Scientist: A tryptophan sits just ahead of the active-site cysteines in our target, a thioredoxin from Pezizomycotina. The binder is a nanobody, numbered sequentially along its chain.

The target sequence is: MASSGVHNLQAHNSKADFDSARAETGTLMVVDFFATWCGPCKAIAPQVVKMSSTYPSARFYKIDVDEVPEVAQELSIRAMPTFVLFKDGQEVATVVGANPTALEAAIKQHV

The starting nanobody is: QVQLQESGGGLVQAGGSLRLSCAASGNNFSLYSQGWYRQAPGKEREFVAAIDSSGYTDYADSVKGRFTISRDNAKNTVYLQMNSLKPEDTAVYYCASGGDRYWGQGTQVTVSS

The two are predicted to dock like this:
Amino acid sequence: MASSGVHNLQAHNSKADFDSARAETGTLMVVDFFATWCGPCKAIAPQVVKMSSTYPSARFYKIDVDEVPEVAQELSIRAMPTFVLFKDGQEVATVVGANPTALEAAIKQHV
Amino acid sequence: QVQLQESGGGLVQAGGSLRLSCAASGNNFSLYSQGWYRQAPGKEREFVAAIDSSGYTDYADSVKGRFTISRDNAKNTVYLQMNSLKPEDTAVYYCASGGDRYWGQGTQVTVSS
Repeated sequence: MASSGVHNLQAHNSKADFDSARAETGTLMVVDFFATWCGPCKAIAPQVVKMSSTYPSARFYKIDVDEVPEVAQELSIRAMPTFVLFKDGQEVATVVGANPTALEAAIKQHV
Repeated sequence: QVQLQESGGGLVQAGGSLRLSCAASGNNFSLYSQGWYRQAPGKEREFVAAIDSSGYTDYADSVKGRFTISRDNAKNTVYLQMNSLKPEDTAVYYCASGGDRYWGQGTQVTVSS
């Protein structure tokens, strides 16, 4: 598992891979829920990649809500981007919108 | 699988309005994002507007405030209301479903000055 970079869960069995990734203990999991047409999602993406390098102990993932909509539905994603943070299987934070300051603050708090 | 059929294109004078419709057939319309793209002669296809399953919308900067996307899940139809049209809006408009996975054949919109 790489210590940096944003992993696209659509490239794996995304629901099963999401469940497996969420169950991993000891490290923060950051999930970027996005759509390919979403302008704010595109605008924040480079900053999320930089954060993945800044916080290599955190695991970064992205999920396209149109590839496998059931994960987004399960988590009631209602705006994009939405970032959901998990630690030890538990949702510990949610950041709605392209707010890199709020996202980085949440990551710092839980890493 | 989704099949998409656009309608409502045509010729309109600048400042005018058109409403495009896109009827979808197939299962799971309500689960996917629906959107509109356009392609002018000699240009790349560009994003216009999209609406996701929860009703969240996004628009290209060039159309914000003038175009409105909406969906009617009971009719499996997505709409694009185009107001204050400009000659620069002249293009073939394509309906898309699931982001960029499924495409219609396009409908021509021509805005004359």

How do the two meet?

Colleague: These structures and their binding effects are all predictions from modelling, not measurements. That tryptophan, the target's Trp37, is surrounded by the binder's Ser33, Phe47, Ala50, Asp52, Tyr56 and Asp58. The binder's CDR2 also reaches the target's loop from Arg78 to Met80, while CDR1 and CDR3 meet an acidic patch of Asp64, Asp66 and Glu67.

Scientist: The starting design is the current lead, and the first trial is Y56V. The binder's Tyr56, in CDR2, rests against the target's Trp37, Ala79 and Met80 and hydrogen-bonds to the Met80 backbone. Where does the variant stand?

Colleague: Behind the current lead in predicted binding. No reliable pose emerges, but valine is probably too short to cover the surface that the ring does.

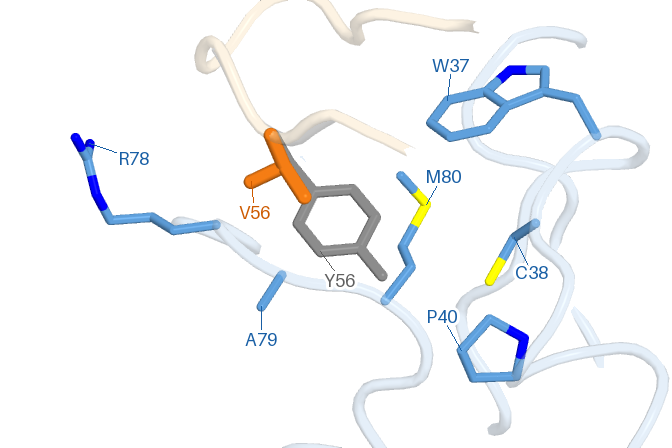
Y56V overlaid on the earlier pose near Trp37, Ala79 and Met80, with the old side chain gray, the new one orange and target residues blue. Throughout, dashed lines are the polar contacts of just the one model drawn; the discussion ignores those that don't recur across predictions.

Scientist: In CDR3, the binder's Gly99 just grazes the target's Thr36, Trp37 and Asp66. What is the expected outcome of G99R?

Colleague: Binding is likely impaired, and the variant's position is uncertain. Arginine might seem suited to the nearby acids, but this spot may need glycine's backbone freedom or its lack of a side chain.

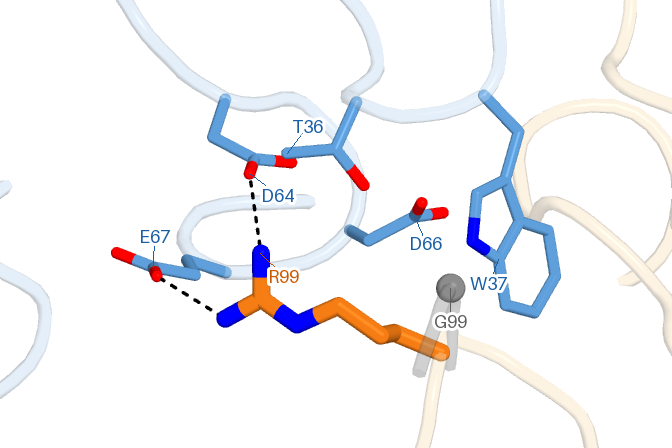
G99R with the target's Thr36, Trp37, Asp64, Asp66 and Glu67.

Scientist: The binder's Tyr32, in CDR1, only brushes the target's Asp66. Is binding worse or better with Y32R?

Colleague: Worse, by prediction, with no dependable pose. So faint a contact doesn't explain the loss. Perhaps the ring helps shape CDR1, and an opposite charge near Asp66 cannot make up for that.

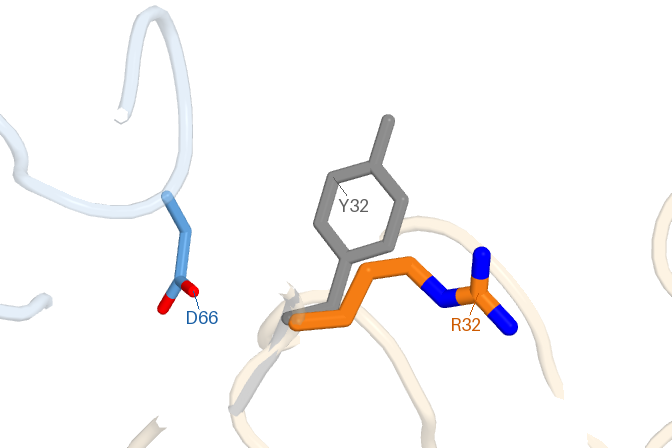
Y32R overlaid on the earlier pose beside the target's Asp66.

Scientist: Y56F removes just the hydroxyl from the binder's Tyr56, which lies on the target's Trp37, Ala79 and Met80 and bonds to the Met80 backbone. How does it compare?

Colleague: It is predicted to be ahead, and becomes the current lead. Phe56 keeps the same packing without the hydrogen bond. The ring appears to be what matters. A hydroxyl must shed water to enter an interface, and its bond here may not repay that cost.

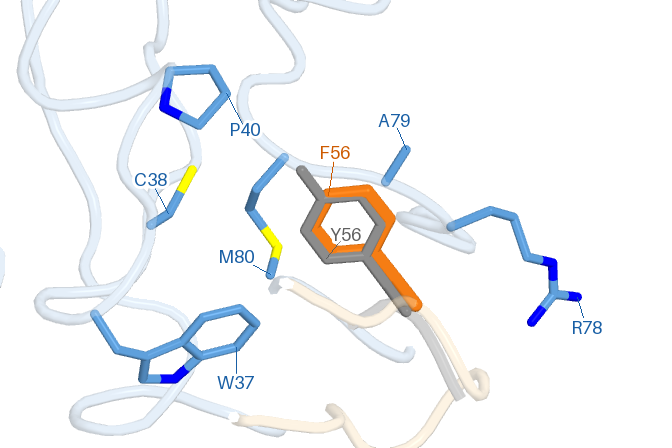
Y56F with the target's Trp37, Ala79, Met80 and neighbors.

Scientist: The binder's Phe56 now covers the target's Trp37, Ala79 and Met80. What should we expect from F56K?

Colleague: Binding is likely to be greatly impaired, and the model finds no convincing placement. A flexible, charged lysine is presumably a poor replacement for a flat ring on this largely nonpolar patch.

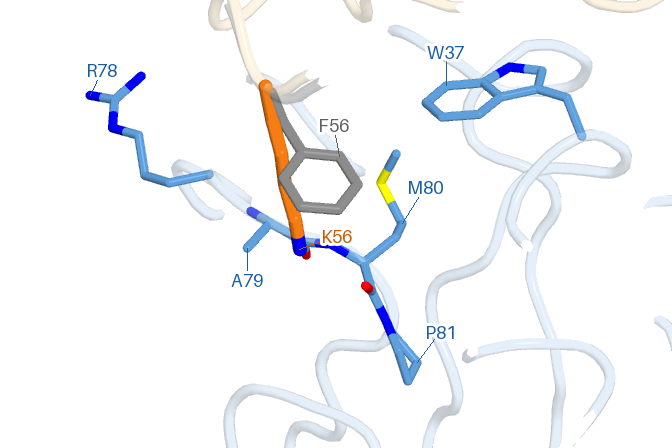
F56K overlaid on the earlier pose near the target's Trp37, Arg78, Ala79 and Met80.

Scientist: The binder's Arg101, in CDR3, forms salt bridges with the target's Asp64 and Glu67 and also leans on Glu67. Does R101H make binding worse or better?

Colleague: Much worse in the prediction, with no trustworthy pose. Histidine is shorter and mostly uncharged at neutral pH, so it probably cannot span the acids as arginine's guanidinium group does.

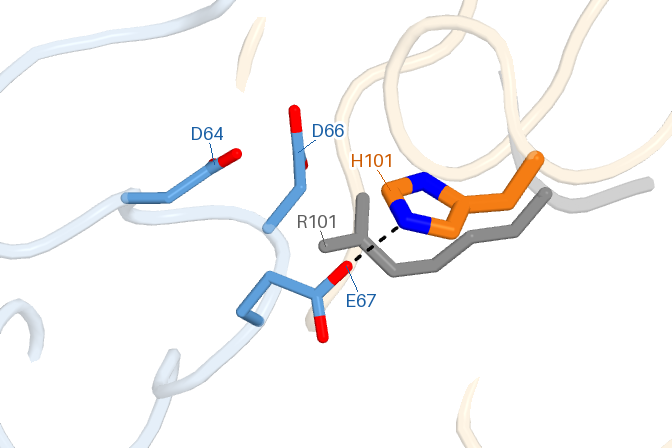
R101H with the target's Asp64, Asp66 and Glu67.

Scientist: In CDR1, the binder's Leu31 makes glancing contact with the target's Pro69 and Gln73. Where does L31N fall?

Colleague: Far behind the current lead in computed binding, and its pose is unsettled. The light contacts hardly account for so large a drop. A polar amide may sit badly beside the proline ring, or may change the loop's shape.

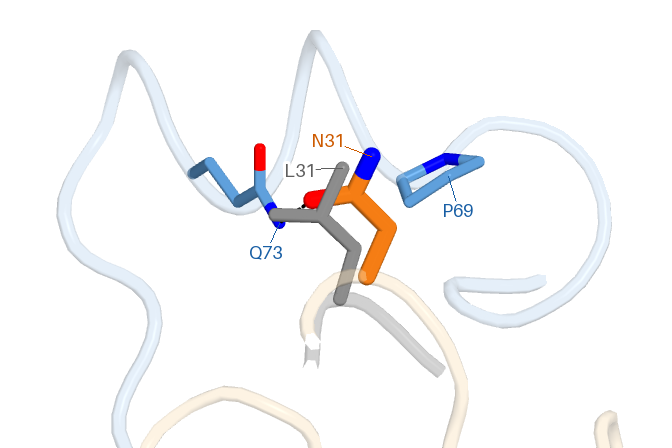
L31N with the target's Pro69 and Gln73.

Scientist: L31A replaces that same leucine at the edge of the target's Pro69 and Gln73. What is the forecast?

Colleague: Likely impaired, though less severely than with asparagine, and again without a clear pose. Together the trials suggest that nonpolar bulk is useful here: shrinking it costs something, and making it polar costs more.

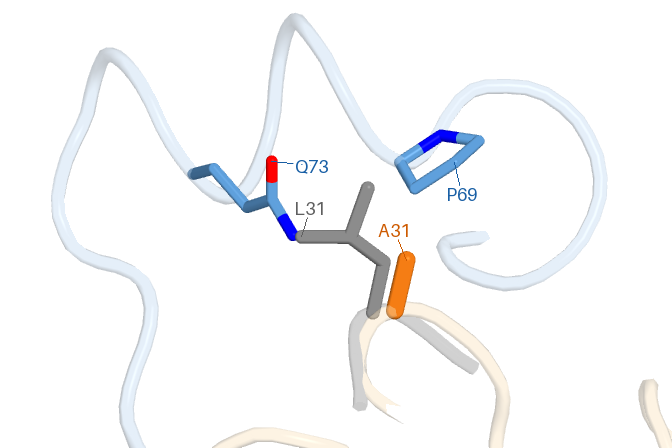
L31A with the target's Pro69 and Gln73.

Scientist: The binder's Ser33, in CDR1, nestles against the target's Trp37 and hydrogen-bonds to it and to Asp66, which its backbone also engages. Worse or better with S33T?

Colleague: Predicted to be much worse, and the binding geometry is unresolved. Threonine keeps the hydroxyl but adds a methyl group, which may crowd the site or turn the hydroxyl away from its partners.

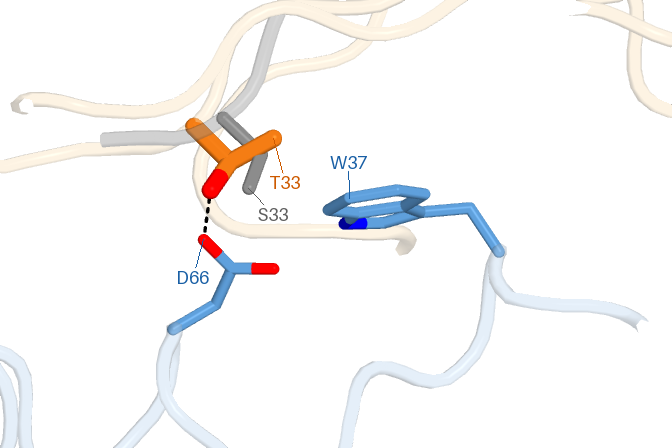
S33T with the target's Trp37 and Asp66.

Scientist: The binder's Gly98, in CDR3, has only a faint contact with the target's Asp66. How does G98R stand against the current lead?

Colleague: Far ahead in predicted binding, so it is carried forward alongside Phe56. Arg98 itself still only skims Asp66, but the backbone of the binder's Gly99 gains a hydrogen bond to that aspartate. The arginine may steady the loop or add general attraction to the acidic patch, though its own contacts don't explain the size of the gain.

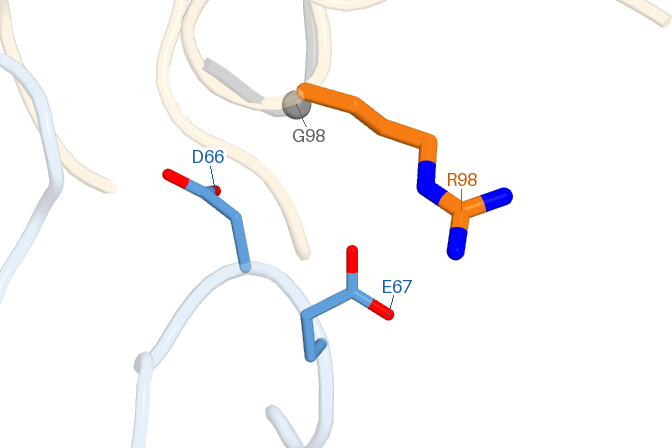
G98R with the target's Asp66 and Glu67.

Scientist: F56W alters the binder's ring that lies against the target's Trp37, Ala79 and Met80. What outcome is expected?

Colleague: Binding is likely improved, and this becomes the current lead, with Arg98 retained. Trp56 keeps those contacts and extends to the target's Cys38 and Arg78. Its broader indole ring seems to cover the patch more fully.

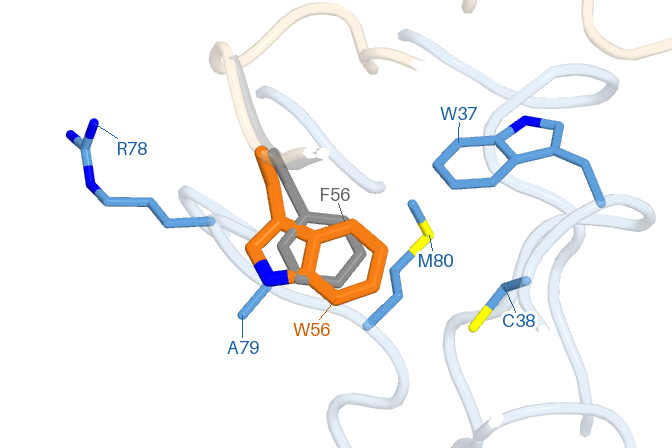
F56W with the target's Trp37, Cys38, Arg78, Ala79 and Met80.

Scientist: In the current lead, the binder's Ser54, in CDR2, rests on the target's Arg78. Is S54G worse or better for binding?

Colleague: Worse, as modelled. Gly54 keeps no lasting contact with the target. Removing the side chain probably gives up a small but useful piece of packing, and may also loosen the loop.

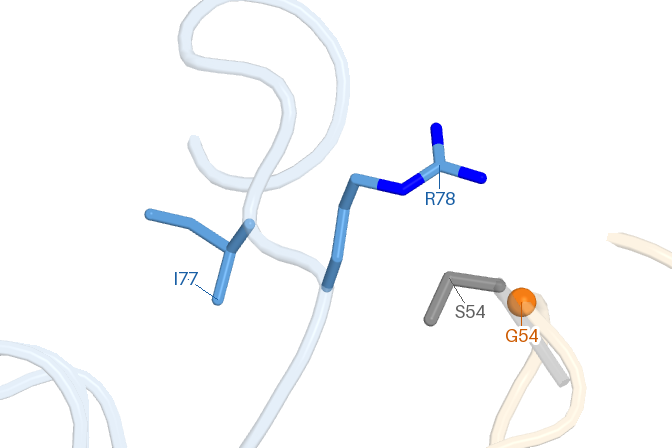
S54G with the target's Ile77 and Arg78.

Scientist: S33I replaces the binder's serine that packs against the target's Trp37 and hydrogen-bonds to Trp37 and Asp66. Where does that leave the design?

Colleague: Far behind in predicted binding, with no credible pose. Isoleucine branches close to the backbone, as threonine does, and has no hydroxyl. It probably brings both crowding and a loss of side-chain hydrogen bonds.

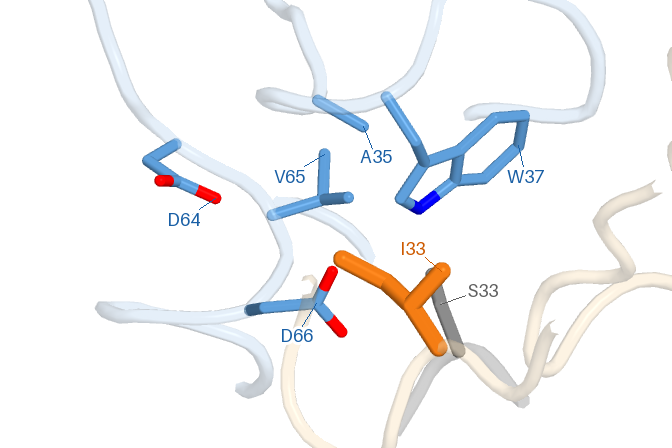
S33I overlaid on the earlier pose near the target's Trp37, Asp64 and Asp66.

Scientist: The binder's Trp56 spans the target's Trp37, Cys38, Arg78, Ala79 and Met80. What is the outlook for W56L?

Colleague: Binding is likely to be severely impaired. Leu56 packs only against Ala79, and the binder's Asp58 loses its hydrogen bond to the backbone of the target's Gly39. Taken with valine and lysine, this suggests that the position needs a broad aromatic face, and that being hydrophobic is not enough.

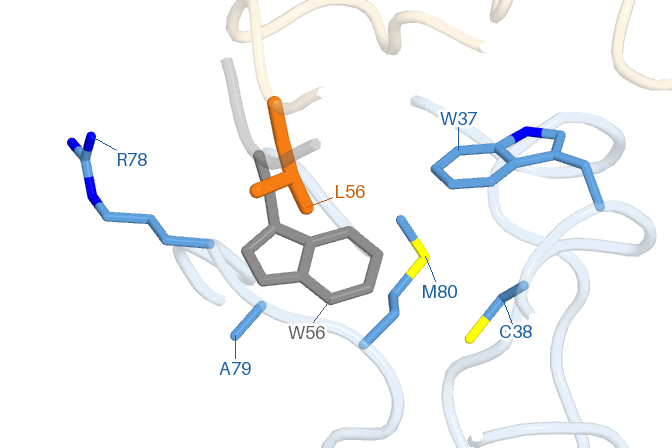
W56L with the target's Trp37, Cys38, Arg78, Ala79 and Met80.

Scientist: S54D puts an acid in place of the binder's serine that lies against the target's Arg78. Worse or better?

Colleague: Much worse, the prediction says, and no firm pose supports a salt bridge. Aspartate might be repelled by the binder's own Asp52 or by the target's backbone carbonyls. With the glycine result, it points to a preference for a small, neutral side chain.

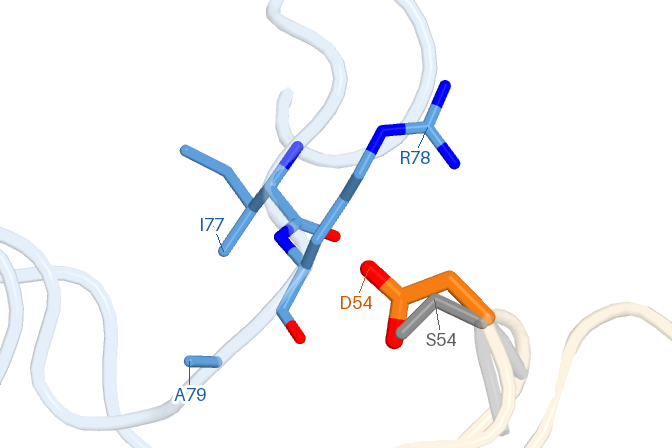
S54D overlaid on the earlier pose near the target's Ile77, Arg78 and Ala79.

Scientist: In the current lead, the binder's Gly99 lightly touches the target's Trp37 and Asp66. How does G99A compare?

Colleague: It is computed to bind far less well, and cannot be placed with confidence. Since a mere methyl group is disfavored, as arginine is, the loop may depend on a backbone shape or close approach that only glycine allows.

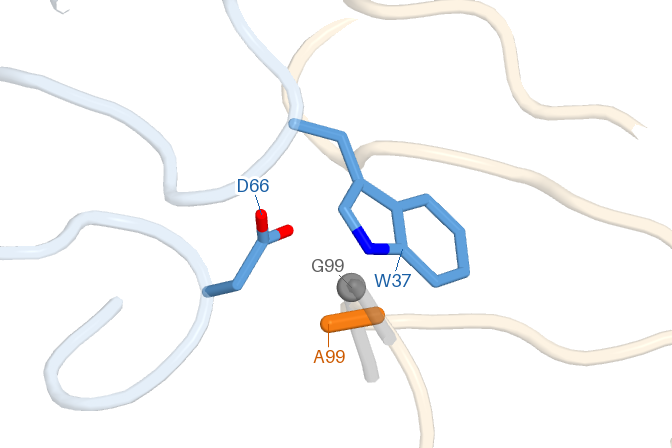
G99A with the target's Trp37 and Asp66.

Scientist: What is expected of S33W, at the binder's serine that touches the target's Trp37 and links to it and Asp66 by hydrogen bonds?

Colleague: Binding is likely to be heavily impaired, with no well-defined pose. An indole is probably far too big for the space. Every substitution tried here is larger than serine and fares badly, which suggests a tight fit.

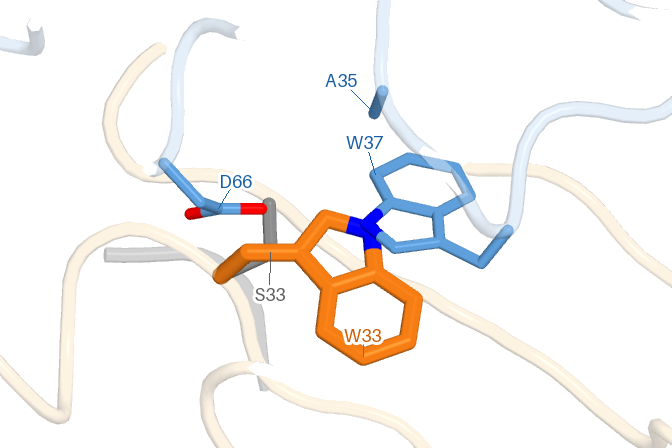
S33W overlaid on the earlier pose near the target's Ala35, Trp37 and Asp66.

Scientist: The binder's Asp52, in CDR2, sits against the target's Trp37 and Met80. Is binding worse or better with D52V?

Colleague: The prediction is worse. Val52 still meets Trp37 but no longer packs on Met80, and the binder's Trp56 loses its contact with the target's Cys38. Although these partners are largely nonpolar, aspartate may hold CDR2 in a shape that presents Trp56 well.

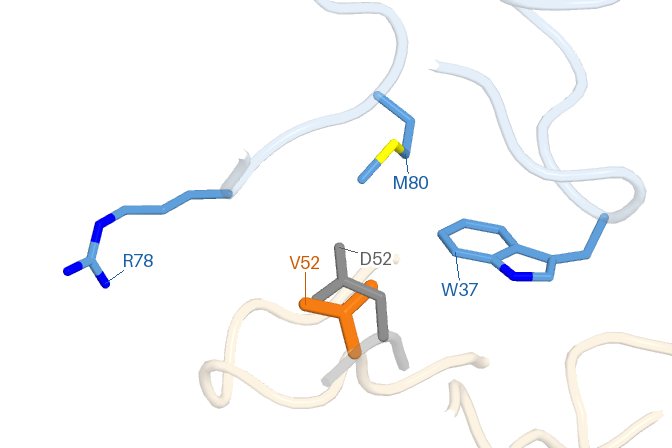
D52V with the target's Trp37, Arg78 and Met80.

Scientist: Which design comes out best overall?

Colleague: The one carrying G98R and Y56W, the latter reached by way of phenylalanine. It is predicted to bind far better than the start, though its modelled interface is only moderately certain.

Its sequence is: QVQLQESGGGLVQAGGSLRLSCAASGNNFSLYSQGWYRQAPGKEREFVAAIDSSGWTDYADSVKGRFTISRDNAKNTVYLQMNSLKPEDTAVYYCASRGDRYWGQGTQVTVSS

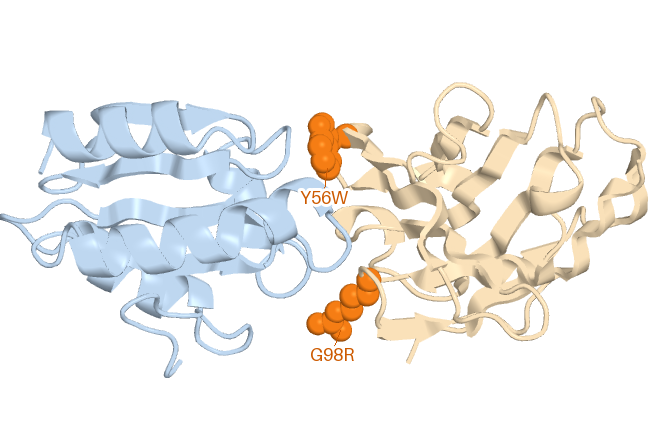
The whole final complex, with the target pale blue, the binder pale orange and the side chains that differ from the start as orange spheres.

Scientist: So what does this target want from a binder?

Colleague: The predictions favor enclosing the target's Trp37 while holding the surfaces on either side. On one side, the binder's position 56 needs a large aromatic residue, tryptophan being the best tried, to cover Trp37, Cys38 and Arg78 through Met80. The binder's Asp52 and Ser54 are best kept beside it. Its Phe47, Ala50 and Asp58 also line Trp37, but no trial varies them.

On the acidic side, the predictions favor the binder's small Ser33 for hydrogen bonds to Trp37 and Asp66, and its Arg101 for salt bridges to Asp64 and Glu67. They also favor arginine at 98, apparently for an indirect effect, and glycine at 99. The binder's Leu31 and Tyr32 offer bulky side chains that pack on the target's Pro69 in the final model.

The changes to avoid in the binder are a nonaromatic residue at 56, anything larger than serine at 33, a side chain at 99, histidine at 101, a small or polar residue at 31, valine at 52 and glycine at 54. Nor is a nearby opposite charge reason enough for a substitution: arginine at 32 or 99 and aspartate at 54 are all predicted to weaken binding.